Student: The target is a MaoC family dehydratase from Micrococcales. Its site combines largely hydrophobic helices with an arginine-rich strand.

Target: MTAPQHVELVERRLGPVAPQDMALMAEVLEDPNPIHLDVEAVKAMALGDRLINQGPTNLGYVIDMLQANFPGLRLNRLRARFLSNVCDGDEVVAGGRVDEAGAEGMVKCTVWLDVIGGNRAIEGTATLTPAV

Starting binder: MKKIVAAPSGDLFSAASLRKLKPLFKSVADIEDDDEKKSAFKKALRNAKNMTPSEKSFAAIMFKMIMSGGDSDDFDFDADDYDDDEE

Predicted complex (target, then binder):
């Protein structure tokens, strides 16, 4: 069946992104970059006036969406382009569509992360394979 | 889904899942040499018996992104780079 071939994945809506979540991720990642913790640092670097979410966390929203859609598969390849920041107070939607599904259970997807009322933060592709 | 705190267990961002990640990143935080740091991280990931394949993929991707310095617009993760072939 090829007509609905780019089957849309079930979206994951997350947020609003909050300072306490960014502080937790800074602790977990051992990444004390002040743009995630201190709005004055963001302003001093001319990056705006809201805390900026960690790039790894933004990718994590996409991976979490993929895990929810394909609980029996594991991520084999992930290619992504970072297009804009996700900031304090933003809500995001991780989504995607199936581009290819192989007989052996391999799935290739286009994926994205969008800020609601804003810009696309991430676009990319993922290959998932059976965990065996 | 309401607030993040109420997320079901097994979520990659659950408190339980994030607490599994912290020891991995802490174990390599002070290593300066990139090759040594990656080797140590792969070993720590192999020894993390309480993590699902998805949690391990998540950890590896976050590590790769941290190692890149975060200034590249392009990211490319291949699970084979984190294949454990040390015995």

Tutor: Every structure and outcome here is computed, so treat each as plausible but untested. Swaps are in the binder; the residues they touch are the target's.

Student: What about G10Q+F13H+A79L? Gly10 hydrogen-bonds to target Gln67, Ala79 to Asn76, and Phe13 covers Met25, Thr57, Gly60 and Tyr61.

Tutor: Predicted binding is unchanged, so the starting binder remains the parent. His13 covers less surface but bonds to target Asp64, perhaps an even trade.

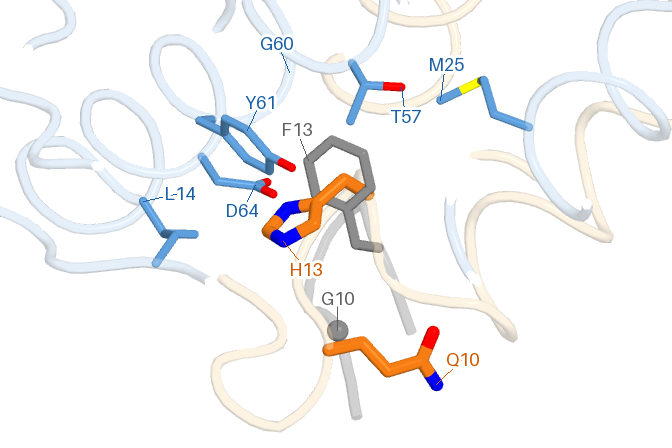
F13H and G10Q near target Tyr61 and Asp64, with old side chains gray, new ones orange and target residues blue. Throughout, dashed lines are the polar contacts of just the one model drawn; the text goes by what most predictions agree on, which may be fewer bonds.

Student: And I4L+L18M+D84F? Only Leu18 has steady partners, target Leu24 and Met25.

Tutor: The predicted effect is neutral. Met18 shifts to target Met25 and Val28, apparently doing a similar hydrophobic job.

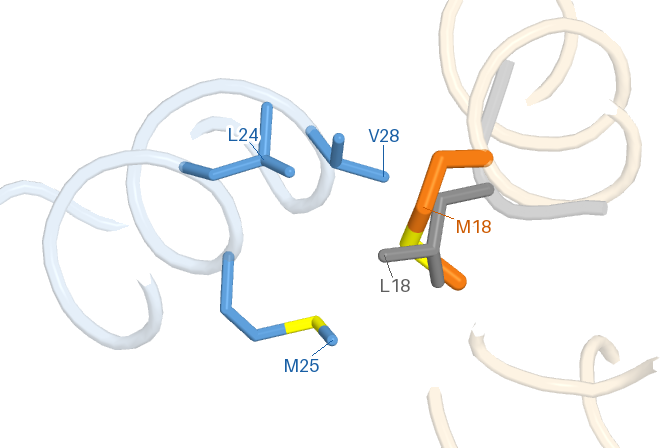
L18M beside target Leu24, Met25 and Val28.

Student: D11E+A29V+D73F? Asp11 sits near target Asp64, Ala29 touches Glu30, and Asp73 pairs with Phe82's backbone.

Tutor: Predicted affinity holds level. Val29 still touches target Glu30, and Phe73 keeps the backbone bond, which needs no particular side chain.

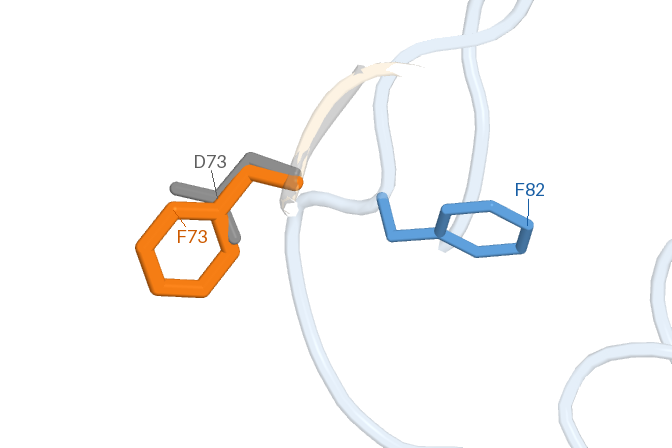
D73F beside target Phe82.

Student: L12K+D73E+F75E? Leu12 lies against target Ile63, Asp64 and Gln67, Asp73 pairs with Phe82, and Phe75 touches Leu59.

Tutor: Predicted binding is reduced. Strand pairing survives, but Lys12 leaves target Ile63 and Glu75 brings charge against Leu59. Both spots probably prefer hydrophobic partners.

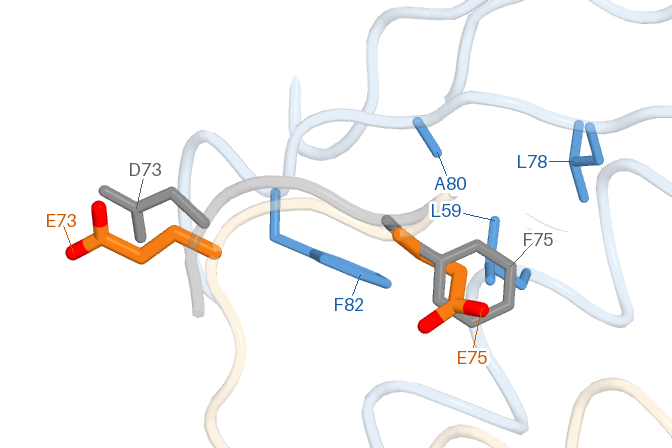
F75E and D73E near target Leu59, Ala80 and Phe82.

Student: L12K+L21I+K22Y? Besides Leu12's contacts, Leu21 touches target Val28 and Lys22 salt-bridges Glu27.

Tutor: That is predicted to be deleterious. Lys12 again misses target Ile63, Ile21 disengages, and Tyr22 cannot form the bridge. Any of these could contribute.

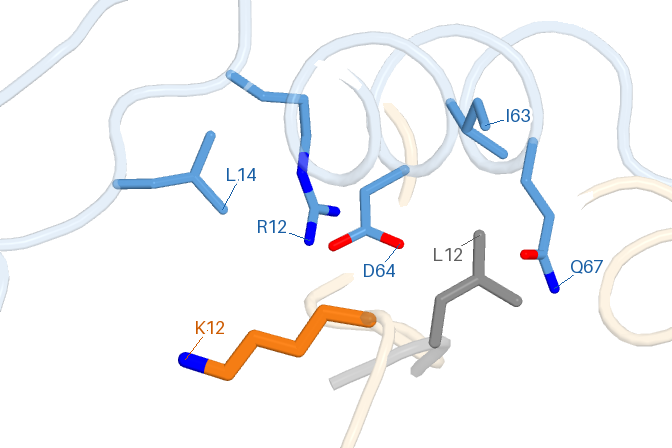
L12K near target Ile63, Asp64 and Gln67.

Student: L18I+S72V+A79W? Leu18 meets target Leu24 and Met25, Ala79 meets Asn76, and Ser72 has no steady partner.

Tutor: Predicted binding stays similar. Val72 reaches target Phe82 and Trp79 reaches Arg74, possibly offsetting Ile18's looser fit.

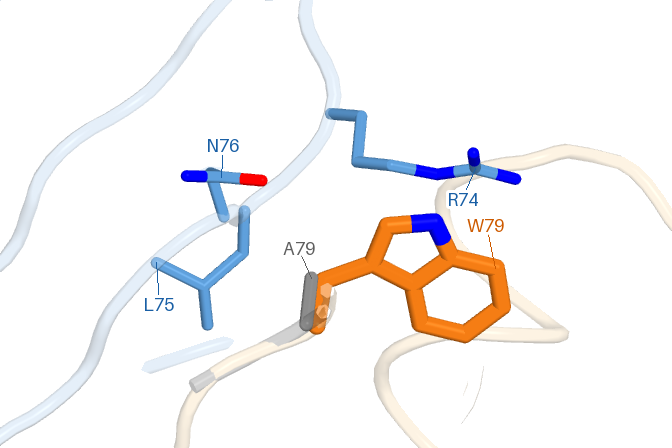
A79W beside target Arg74 and Asn76.

Student: D11F+L21T+D78E? Asp11 neighbors target Asp64, Leu21 touches Val28, and Asp78 salt-bridges Arg77.

Tutor: This design is predicted to be neutral. Thr21 keeps its contact and Glu78 loses the bridge; removing the repulsion at target Asp64 may compensate.

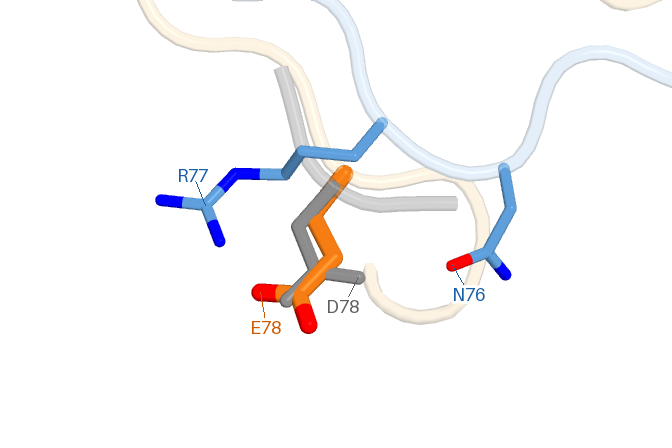
D78E beside target Asn76 and Arg77.

Student: F13L+L18M+S54N? Phe13 covers the patch around target Gly60, Leu18 meets Leu24 and Met25, and Ser54 bonds to Gln67.

Tutor: Predicted binding is improved, and this becomes the parent. Leu13 retains target Thr57, Gly60 and Tyr61, Met18 adds Val28, and Asn54 bonds to the backbone of Leu73 and Leu75. Asparagine's longer reach may explain the gain, though no design isolates it.

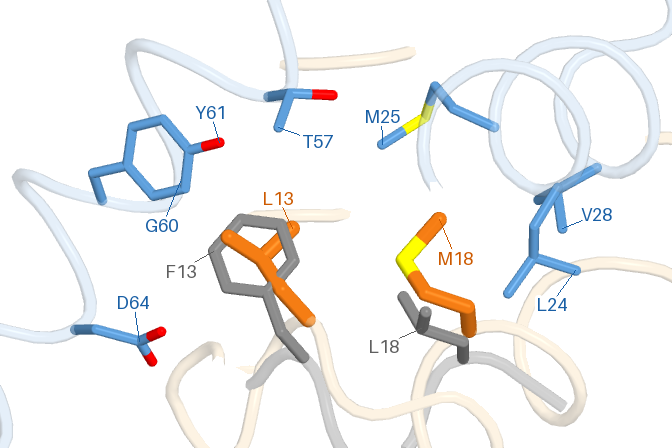
F13L and L18M near target Met25, Val28 and Tyr61.

Student: G10W+S57V+D78W? In this parent, Gly10 bonds to target Asp64 and Ser57 to Leu75's backbone, while Asp78 touches Arg77.

Tutor: Predicted affinity falls sharply. The binder cannot be placed reliably, so its new contacts are unknown. Crowding or the loss of serine's hydroxyl are only guesses.

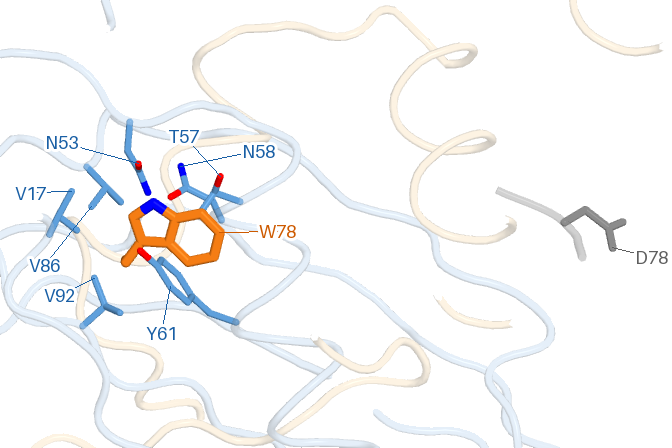
D78W laid onto the parent's pose, with target Asn53, Thr57 and Tyr61.

Student: A7E+P8W+R19M? The old residues just graze target Gly15, Leu14 and Leu24, respectively.

Tutor: The predicted effect is negative. Trp8 reaches target Gln67 and Ala68, but Glu7 and Met19 lack steady partners, and binder Gly10 loses its bond. Replacing proline may unsettle the loop.

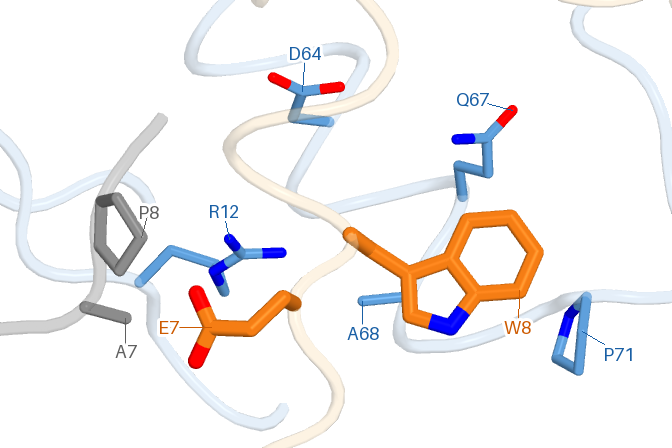
P8W and A7E near target Gln67 and Ala68, with the parent laid onto the new pose.

Student: A7W+L21K+F58L? Ala7 grazes target Gly15, Leu21 brushes Val28, and Phe58 covers Gly60 and Ile63.

Tutor: Predicted binding is unchanged. Trp7 lies along target Arg12 through Leu14, perhaps balancing Leu58's loss of Ile63.

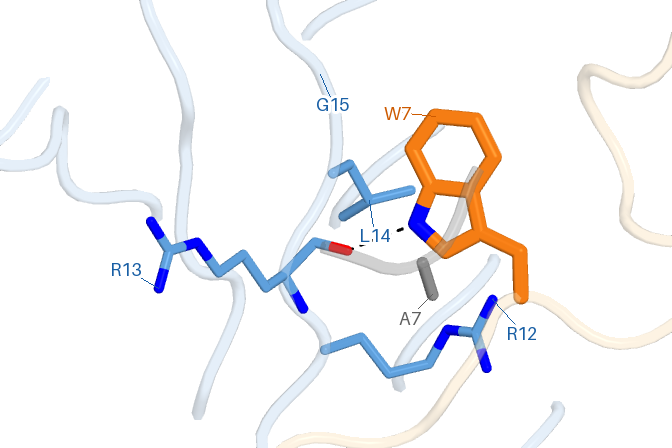
A7W near target Arg12 through Gly15, with the parent laid onto the new pose.

Student: L12Q+K22L+F77I? Leu12 touches target Ile63 and Asp64, Lys22 bridges to Glu27, and Phe77 rests on Leu78.

Tutor: Predicted binding is greatly reduced. Gln12 leaves target Ile63, Leu22 forfeits the bridge, and Ile77 pairs with Leu78's backbone without the packing. These losses probably add up.

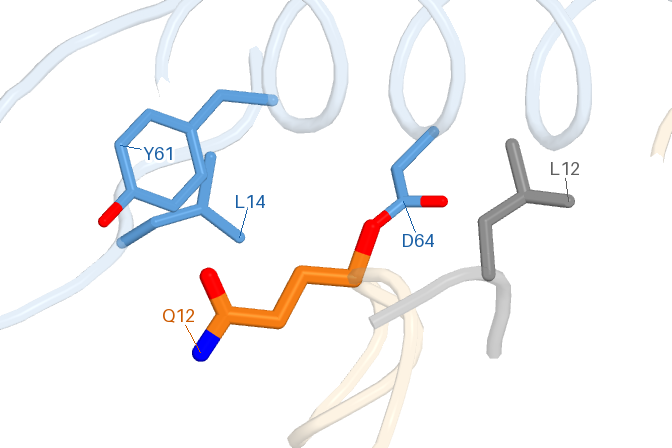
L12Q near target Tyr61 and Asp64, with the parent laid onto the new pose.

Student: I4F+P53Y+F75I? Ile4 has no steady partner, Pro53 touches target Arg74, and Phe75 meets Leu59 and Phe82.

Tutor: Predicted affinity rises, making this the parent. Phe4 reaches target Leu24, Tyr53 stays on Arg74, and Ile75 fits against Ala80 and Phe82. Binder Asp11 also gains a salt bridge to target Arg12. New hydrophobic contact and isoleucine's preference for strands may both help.

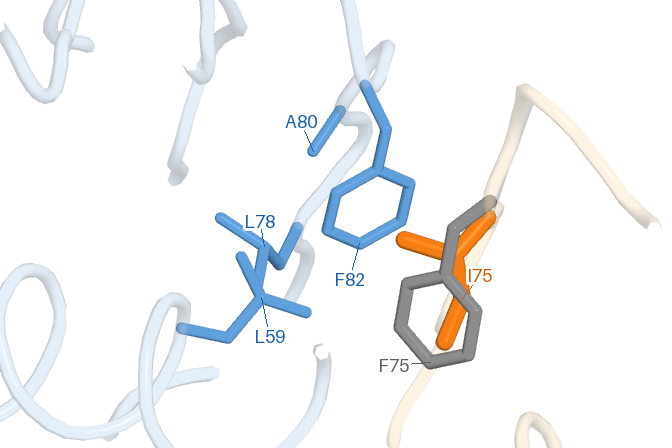
F75I near target Leu59, Ala80 and Phe82.

Student: M1L+L12V+S57A? Met1 lacks a steady contact, Leu12 touches target Ile63 and Asp64, and Ser57 bonds to Leu75.

Tutor: The predicted effect is neutral. Leu1 finds target Leu24, Val12 retains Ile63, and Ala57 still touches Leu75. Serine's hydrogen bond seems dispensable here.

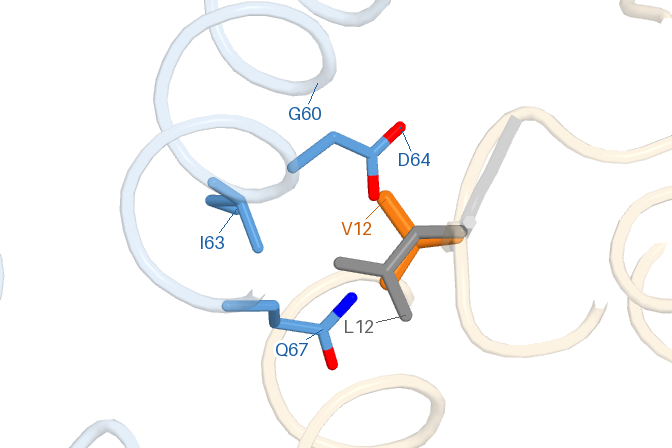
L12V near target Ile63 and Asp64.

Student: Y53L+S57A+F77E? Tyr53 touches target Arg74, Ser57 bonds to Leu75, and Phe77 lies against Arg77 and Leu78.

Tutor: That is predicted to be strongly deleterious. Leu53 and Ala57 stay against their partners, while Glu77 keeps only backbone pairing. Since S57A appeared in a neutral design, losing the ring at binder position 77 is the main suspect, though Y53L may contribute.

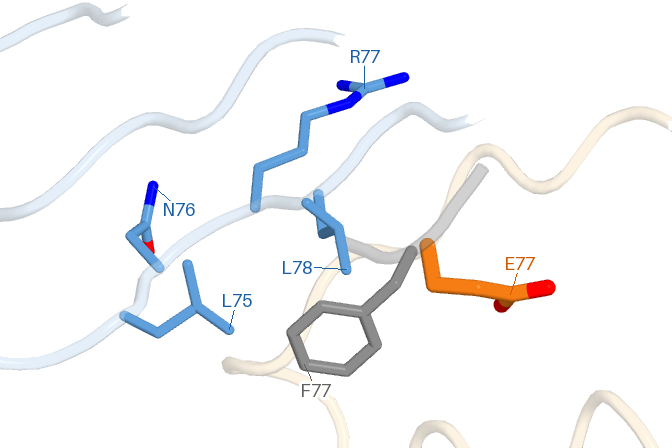
F77E beside target Arg77 and Leu78.

Student: D11L+N54S+I75V? Asp11 bridges to target Arg12, Asn54 bonds to Gln67, Leu73 and Leu75, and Ile75 touches Ala80 and Phe82.

Tutor: Predicted affinity falls. Val75 packs against target Leu59 and Phe82, but Leu11 loses the bridge and Ser54 bonds only to Gln67. The missing polar links are a likely cause.

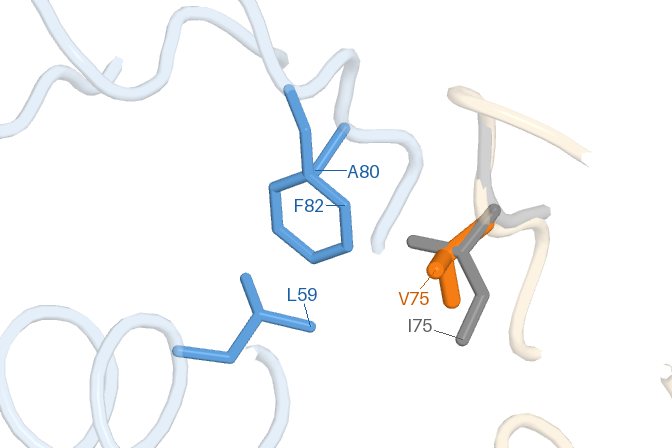
I75V near target Leu59, Ala80 and Phe82.

Student: Which design comes out best?

Tutor: The one carrying F13L+L18M+S54N and I4F+P53Y+F75I, whose predicted binding is greatly improved over the start: MKKFVAAPSGDLLSAASMRKLKPLFKSVADIEDDDEKKSAFKKALRNAKNMTYNEKSFAAIMFKMIMSGGDSDDIDFDADDYDDDEE

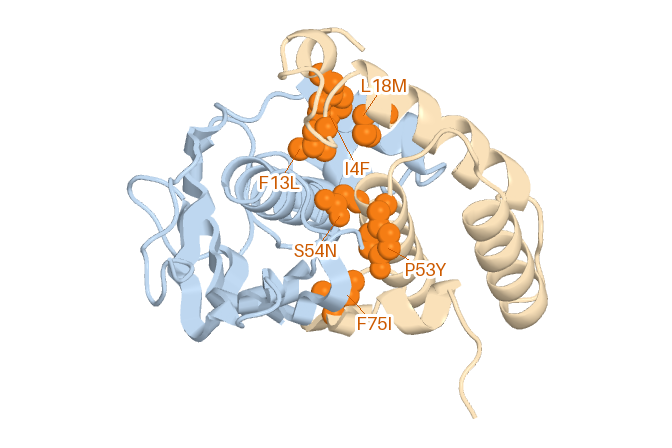
The final complex, target pale blue and binder pale orange, with changed side chains as orange spheres.

Student: So what does this target want?

Tutor: The predictions favor hydrophobic side chains against its helices, from binder Phe4, Leu12, Leu13, Met18 and Phe58, alongside the unvaried Phe25, Met62, Met65 and Ile66. They also favor backbone pairing along its strand, with binder Ile75 and an aromatic Phe77 supplying packing, and Asp74 and Asp76 meeting target arginines. Binder Asn54 reaches the target backbone, while Asp11 and Lys22 provide complementary charges.

Because swaps came in groups, individual credit is uncertain. Still, the predictions argue against charged or polar residues at binder positions 12, 75 and 77, removing Lys22's charge, and putting tryptophan at loop positions 8 or 10.